The target is a DUF1330 domain-containing protein from Pseudomonadota. The site in question combines helices and strands, with a cluster of hydrophobic side chains and several charged ones. The binder is a nanobody of 116 residues. Every structure and outcome below is a computed prediction, and none has been measured in the lab.

Target sequence: MSAYVIVEITDKDEAAKATYAKAAMSVVESFGGIFVARGPVSVLHGAGTFERGLVIEFADREAALTWYNSPEYQALIEGRDIAFDSRFVLIG

Starting nanobody: EVQLVESGGGLVQPGRSLTLSCAASGFTFSTYSMGWYRQAPGKQRELVAAIRGSRINYADSVKGRFTISRDNAKNSIYLQMNSLRPEDTALYYCAAAEYFLDKDYWGQGTQVTVSS

Here is the predicted structure of the unmutated complex.
């Protein structure tokens, strides 16, 4: 059963965004993630302040957690948090 | 920076074949969703074929006739167009999507004209 990482983002720092995006896309691919959606966020119900989002599909929950917890991805988190305010949620 | 350069367009007779190429530079090629779009005079730009990871999508009008492929060693995608019809006449664009930045990149296009 596929698992999905839902990422909601509000941009902060332009230079940090470019650096993170280049590295992060490569790491996602190397762990078998596939980007399947993106776009602006509209809140239909509930609290939320993020501006846009994207969805990454993994083969299963274990694959998604292996990616997120990997040394390769964890090394990018400091730059990510400079670049964006973000929320990562795993479904599946 | 990011550059996409199409080539391989031209004038061909109906029923013949063409291969379009798109050379990419300025980004890590294998991580991008990439595709081919086309725009005929007076019409809106439409998706022809796209690659996202291991998934490939085709427009219904080209299924079975066109094949998209990727060569990561050459940082290129291709569109093999078989059994061309006059209605395939259009300016063909290569495009790439960057998901974390929510940006699209486009080439300048290559013209394909199918006529007798």
């Amino acid at each position: 059963m596929s698992a999905y990482v839902i990422v909601e983002i509000t941009d902060k720092d332009e230079a940090a965004k470019a650096t993170y995006a280049k590295a992060a896309m490569s790491v996602v691919e190397s762990f078998g993630g596939i980007f399947v959606a993106r776009g602006p966020v509209s809140v239909l119900h509930g609290a939320g302040t993020f501006e846009r989002g994207l969805v990454i599909e993994f083969a299963d929950r274990e694959a998604a957690l292996t990616w997120y917890n990997s040394p390769e991805y964890q090394a990018l988190i400091e730059g990510r948090d400079i670049a964006f305010d973000s929320r990562f949620v795993l479904i599946g | 920076e990011v550059q996409l350069v199409e080539s391989g367009g031209g004038l061909v007779q109906p029923g013949r074949s063409l291969t379009l190429s798109c050379a990419a530079s300025g980004f890590t090629f294998s991580t991008y969703s990439m595709g081919w779009y086309r725009q005929a005079p007076g019409k809106q730009r439409e998706l022809v074929a796209a690659i996202r990871g291991s998934r490939i999508n085709y427009a219904d009008s080209v299924k079975g006739r066109f094949t998209i492929s990727r060569d990561n060693a050459k940082n290129s995608i291709y569109l093999q167009m078989n059994s061309l019809r006059p209605e395939d006449t259009a300016l063909y664009y290569c495009a790439a999507a960057e998901y974390f930045l929510d940006k699209d990149y486009w080439g300048q296009g290559t013209q394909v004209t199918v006529s007798s």

Residues are numbered sequentially along each chain, without an antibody numbering scheme.

## Candidate 1: T31N and Y99V

Is T31N with Y99V an upgrade? No, it is a large predicted downgrade from the starting design. The binder's Thr31, in CDR1, rests against target Ser26, while Tyr99, in CDR3, lies across target Phe35, Ala37 and Arg38. The mutant cannot be placed reliably on the target. Valine may be too short to replace the ring, though either mutation could be responsible.

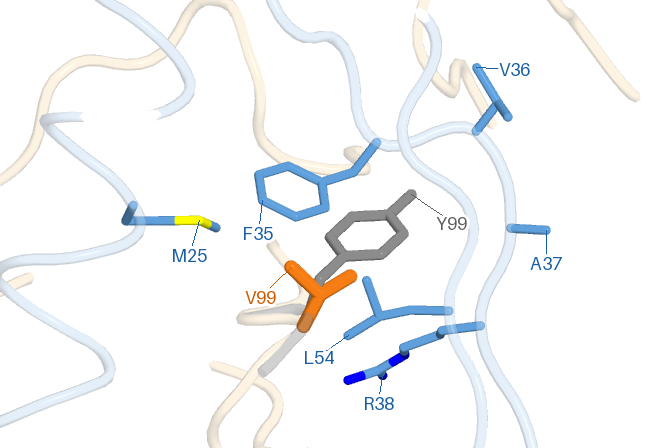
Y99V near target Phe35, Ala37 and Arg38, with the old side chain in gray, the new one in orange and target residues in blue. Throughout, dashed lines are the polar contacts of just the one model drawn; the description keeps to bonds found in a majority of the models.

## Candidate 2: S30T and Y99D

Could S30T with Y99D give the binder a tighter hold? No, the predicted hold is far looser, and no convincing complex emerges. Ser30 in CDR1 only grazes target Glu29, so suspicion falls on Y99D. Aspartate might seem a partner for target Arg38, but it removes the ring and would put a charge beside the target's nonpolar Phe35.

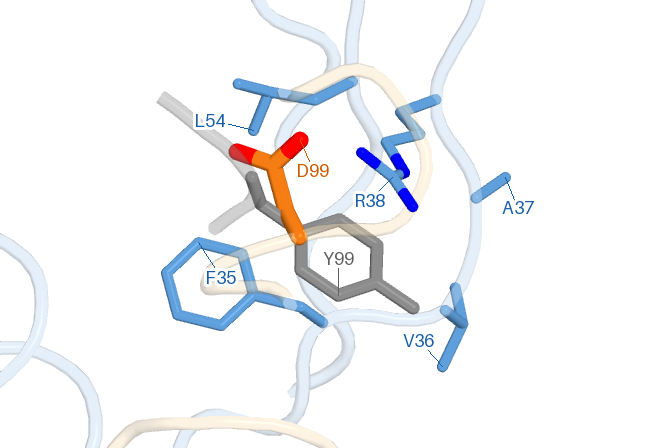
Y99D overlaid on the earlier design's pose, near target Phe35, Ala37 and Arg38.

## Candidate 3: R52N and D102S

Does R52N with D102S help or hurt? It hurts badly in the prediction, leaving the binder's placement uncertain. In the current lead, the binder's Arg52, in CDR2, hydrogen-bonds to the backbone of target Val36. Asp102 in CDR3 forms a salt bridge with target Arg38 and touches the target's own Arg52. Shorter, neutral replacements probably sacrifice both the reach and the charge pairing.

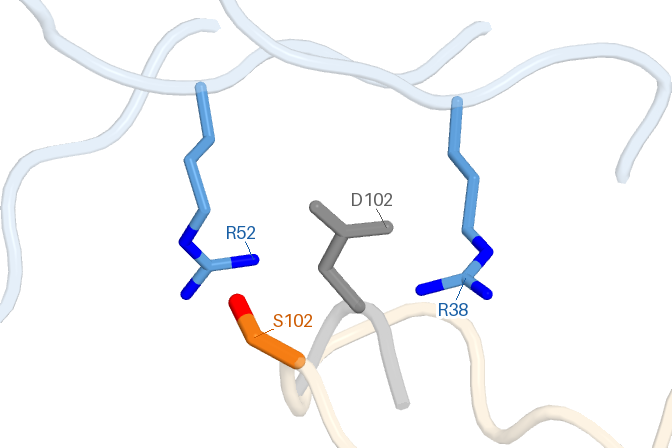
D102S beside target Arg38 and Arg52.

## Candidate 4: R52S and F100R

Would R52S with F100R make this nanobody worse at binding or better? Far worse, as modelled, with no dependable bound arrangement. The binder's Phe100 nestles among target Tyr20, Ala21, Ala24, Met25, Val28, Phe35 and Leu54. Burying arginine's charge in that oily pocket is probably costly, and serine at binder position 52 is unlikely to reach target Val36.

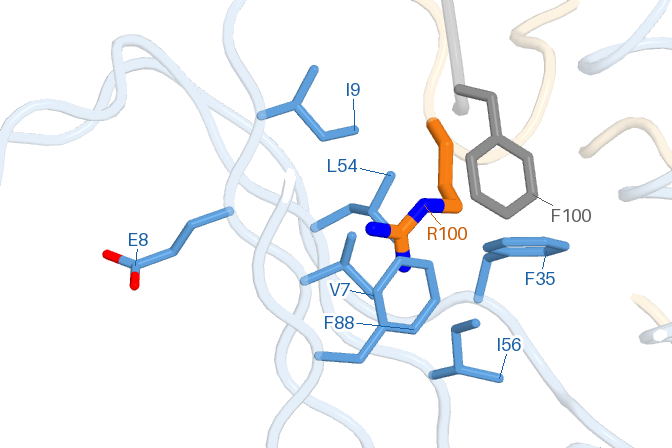
F100R superimposed on the earlier design's pose, with target Ile9, Phe35, Leu54 and Phe88.

## Candidate 5: S54I and Y99R

Does S54I with Y99R cost us anything in binding? Yes, much of the predicted binding is lost, along with any clear placement. Ser54 in CDR2 merely brushes target Ile34, whereas binder Tyr99 covers target Phe35, Ala37 and Arg38. Replacing that ring with a positive charge next to Arg38 looks the likelier problem, although the mutations are not separated.

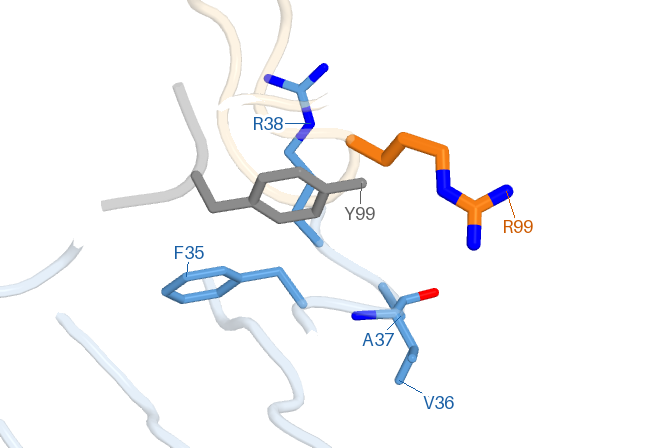
Y99R laid over the earlier design's pose, beside target Phe35, Val36, Ala37 and Arg38.

## Candidate 6: S33N and F100W

Is S33N with F100W an upgrade? Yes, a predicted upgrade, and both mutations enter the current lead. Binder Ser33 has no stable partner, but Asn33 hydrogen-bonds to the backbone of target Phe35. Trp100 keeps most of phenylalanine's contacts, including a hydrogen bond from its backbone to target Arg52, and trades target Val28 for Ile9, Ile56 and Phe88. The larger ring plausibly fills the pocket better, though either mutation could supply the gain.

Nearby, the backbone of binder Glu98 gains a hydrogen bond to target Arg38, while Asp102 loses touch with target Arg52.

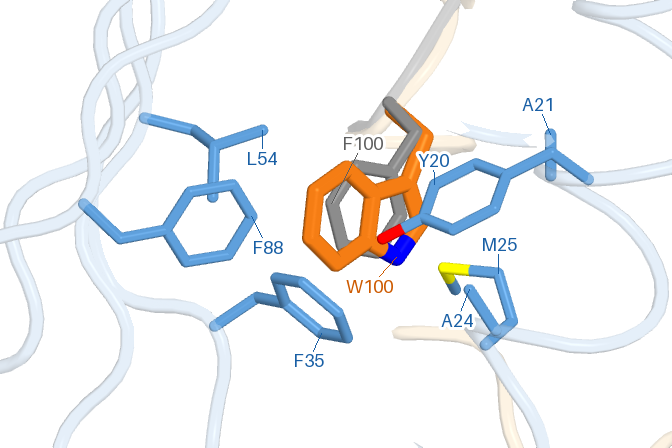
F100W among target Tyr20, Met25, Phe35, Leu54 and Phe88.

## Candidate 7: R52G and D104Y

Could R52G with D104Y tighten the hold? No, the computed hold is much looser, and the binder finds no reliable position. Its Arg52 now only skims target Ile34, Phe35 and Val36, but Asp104 in CDR3 makes a salt bridge with target Arg38. Tyrosine cannot supply that charge, and glycine may also make CDR2 floppier.

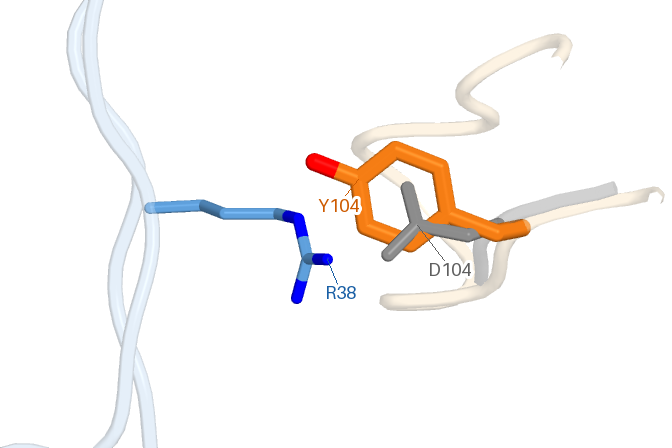
D104Y next to target Arg38.

## Candidate 8: N57D and E98D

Does N57D with E98D help or hurt? It is predicted to help, so both are carried forward. Binder position 57 has no lasting target contact before or after. Glu98 leans on target Met25 and bonds through its backbone to target Arg38, whereas the shorter Asp98 just grazes target Ala21 and Met25.

Elsewhere, binder Tyr99 gains target Leu54 and Asp102 regains target Arg52. Binder Thr31 and Trp100 lose target Glu29 and Ile9 respectively, and Lys103 loses a backbone hydrogen bond to target Arg38. This mixed exchange does not clearly explain the gain.

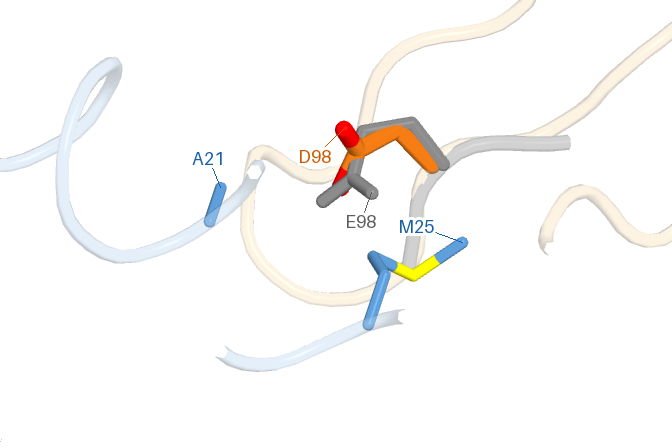
E98D near target Ala21 and Met25.

## Candidate 9: N33T

Hypothetically, would N33T make binding worse or better? Worse, by prediction. The binder's Asn33 hydrogen-bonds to the backbone of target Phe35, while threonine makes no steady contact, probably because its polar group has less reach. Binder Asp98 settles against target Met25, but Tyr99 loses target Leu54. This single mutation supports keeping asparagine.

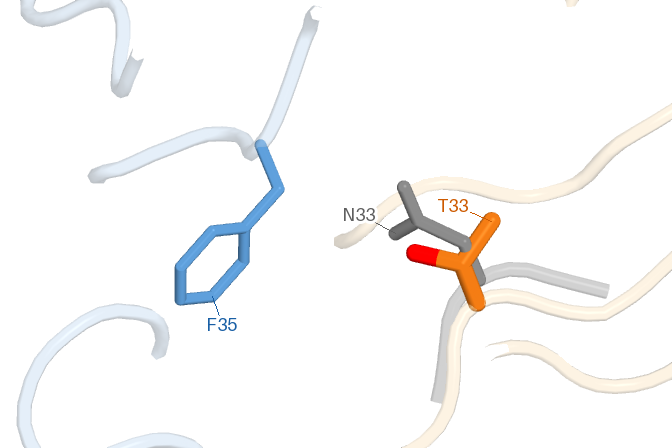
N33T beside target Phe35.

## Candidate 10: L101I and D102T

Does L101I with D102T cost us anything? Yes, a great deal of modelled binding. The binder's Leu101 touches target Lys17 and Ala21, and isoleucine keeps only Lys17. Thr102 hydrogen-bonds to target Arg52 but gives up the salt bridge to target Arg38. Binder Trp100 picks up target Ile9 as Tyr99 loses target Leu54. The new contacts seem a poor trade for the lost charge pair and packing.

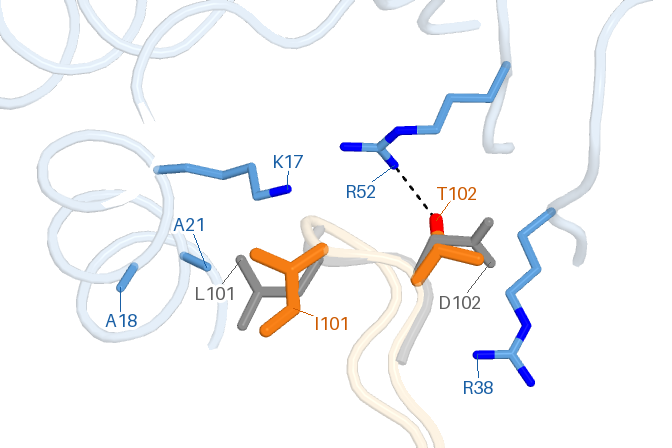
L101I and D102T with target Lys17, Ala21, Arg38 and Arg52.

## Candidate 11: R55N

Is R55N an upgrade? No, a computed downgrade. Arg55 in CDR2 lies against target Ile34 and forms a salt bridge with target Glu57. Asparagine does neither, and a renewed contact between binder Thr31 and target Glu29 does not compensate. Arginine's combination of length and positive charge appears to suit this spot.

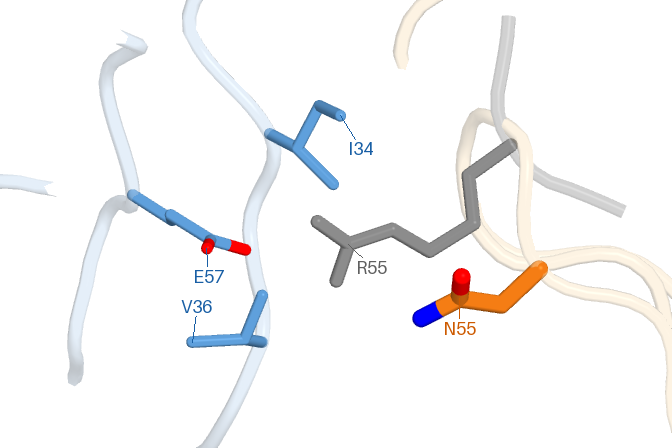
R55N near target Ile34, Val36 and Glu57.

## Candidate 12: T31E and D102S

Could T31E with D102S give a tighter hold? No, a far looser one is expected. Binder Glu31 keeps target Ser26, loses Met25 and brings a negative charge close to target Glu29. Ser102 still touches target Arg52 but has no salt bridge to Arg38. Added repulsion and lost attraction may both contribute, even though binder Trp100 gains target Ile9.

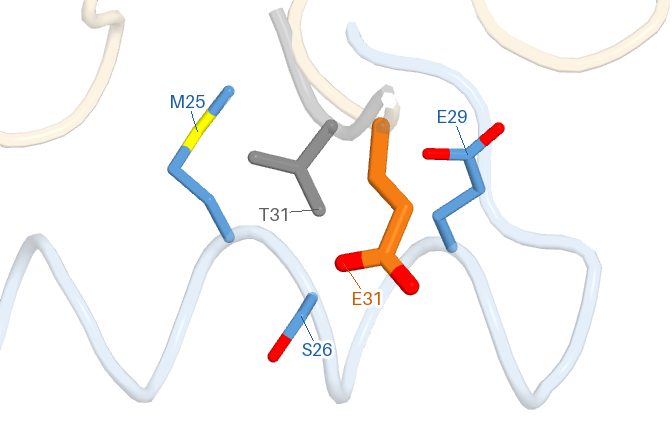
T31E alongside target Met25, Ser26 and Glu29.

## Candidate 13: I56L

Does I56L help or hurt? Neither: the prediction is about the same, and the current lead keeps isoleucine. Neither side chain at this CDR2 position engages the target consistently, so exchanging similar hydrophobic residues plausibly matters little.

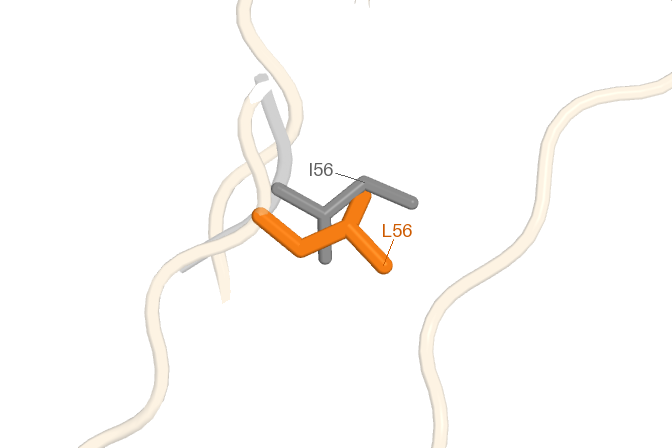
I56L in the binder, with no target residue near enough to show.

## Candidate 14: T31N and W100F

Would T31N with W100F make the binder worse or better? Worse, as computed. Back at binder position 100, phenylalanine recovers target Val28 but loses target Ile56 and Phe88. Asn31 retains target Ser26 and lets go of Met25. That fits a pocket that prefers the larger ring, although T31N may share the blame.

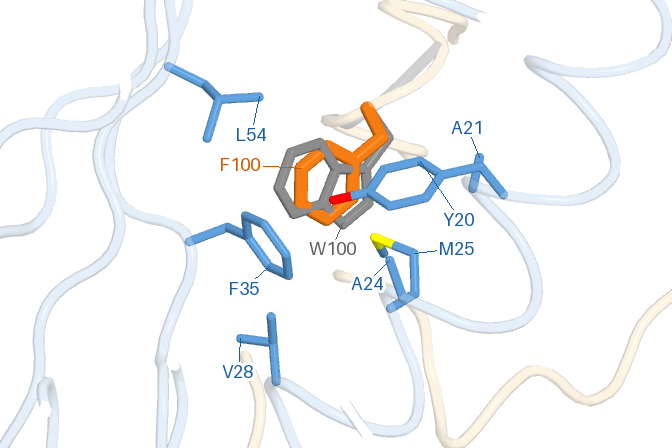
W100F among target Tyr20, Met25, Val28, Phe35 and Leu54.

## Candidate 15: Y32L and Y99N

Does Y32L with Y99N cost any binding? Yes, the predicted loss is large. Leucine at binder position 32 preserves tyrosine's contact with target Met25. Asn99 keeps target Phe35 and Arg38 but loses Ala37 and Leu54. The likelier cause is thus Y99N, a small polar amide standing in for a broad ring.

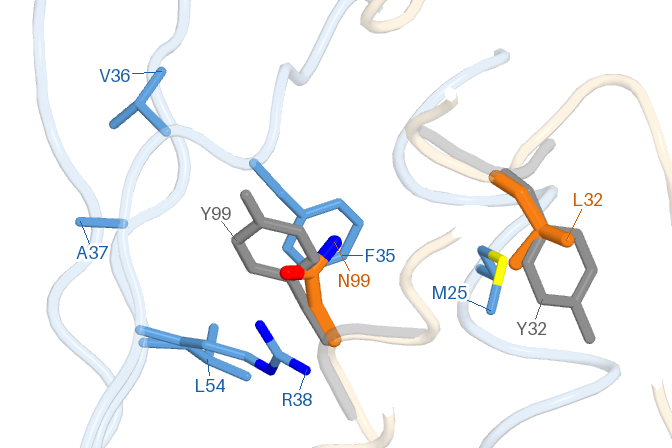
Y99N and Y32L with target Met25, Phe35, Ala37, Arg38 and Leu54.

## Candidate 16: F29V

Is F29V an upgrade? Yes, a modelled upgrade, and it joins the current lead. Neither residue at this CDR1 position makes steady contact with the target. However, binder Thr31 now reaches target Glu29, and Trp100 reaches target Val7. The effect seems indirect, perhaps through the way the loops settle around a smaller side chain.

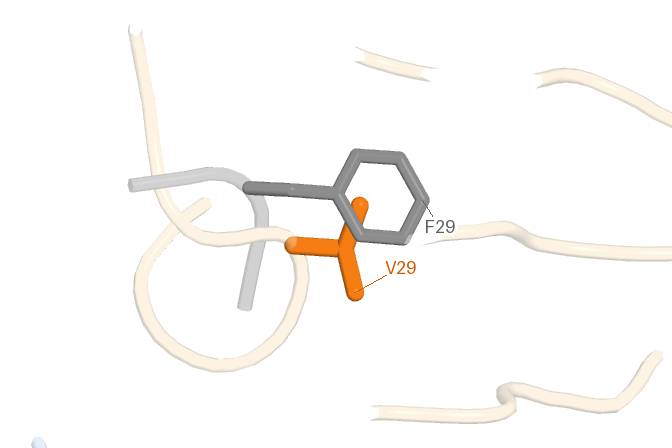
F29V in the binder, with no target residue close enough to appear.

## Candidate 17: S30D and Y99V

Could S30D with Y99V tighten the hold? No, the predicted hold is much looser. Where binder Ser30 brushes target Glu29, aspartate sets one negative charge near another. Val99 keeps target Phe35, Arg38 and Leu54 but misses Ala37, and the contacts gained with F29V disappear. Repulsion and thinner packing are both plausible causes.

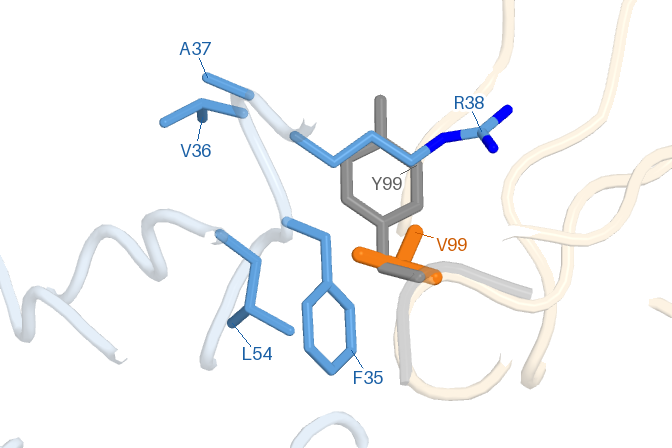
Y99V near target Phe35, Ala37, Arg38 and Leu54.

## Candidate 18: Y99F

Does Y99F help or hurt? Neither, according to the prediction, so tyrosine stays. Phenylalanine at binder position 99 covers the same target residues: Phe35, Ala37, Arg38 and Leu54. This suggests that the ring does the work and the hydroxyl adds little.

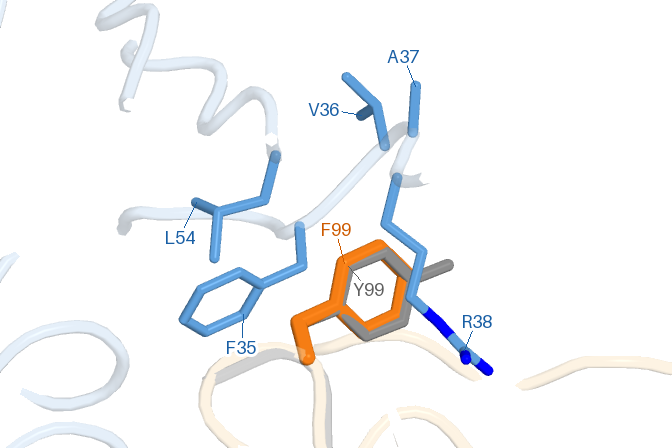
Y99F against target Phe35, Ala37, Arg38 and Leu54.

## The design and its lessons

The best design overall is candidate 16, which carries F29V, S33N, N57D, E98D and F100W. It is predicted to be far better than the starting nanobody, and its interface is modelled with confidence.

Final sequence: EVQLVESGGGLVQPGRSLTLSCAASGFTVSTYNMGWYRQAPGKQRELVAAIRGSRIDYADSVKGRFTISRDNAKNSIYLQMNSLRPEDTALYYCAAADYWLDKDYWGQGTQVTVSS

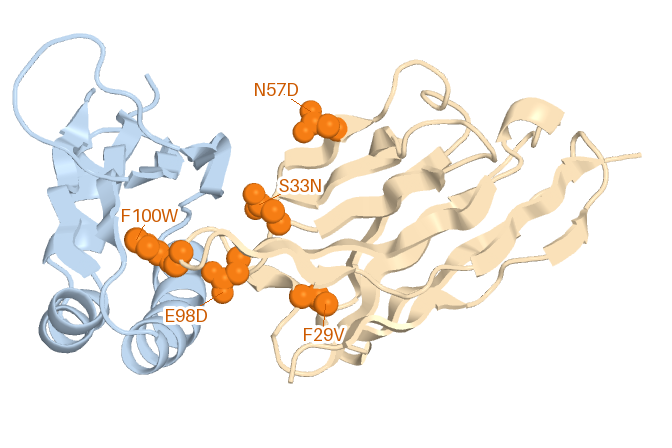
The whole final complex, with the target in pale blue, the binder in pale orange and side chains that differ from the start as orange spheres.

The predictions favor a hydrophobic stretch of CDR3 at the heart of the interface. Binder position 100 suits a large aromatic, with tryptophan filling the pocket between the target's helix and strands, although its benefit is never isolated. Position 99 suits tyrosine or phenylalanine, and Leu101 covers target Lys17 and Ala21. From CDR1, Thr31 and Tyr32 add packing against target Met25.

Around this core, the predictions favor matched polar partners: binder Asn33 for the backbone of target Phe35, Arg55 for target Glu57, and Asp102 and Asp104 for target Arg38. Binder Val29 and the pair Asp57 and Asp98 are also favored, for reasons the contacts leave unclear.

The warnings come mostly from paired mutations, so they are less certain individually. The predictions argue against a charge at binder position 100, a nonaromatic residue at 99, acidic residues at 30 or 31 near target Glu29, and neutral replacements that break the salt bridges.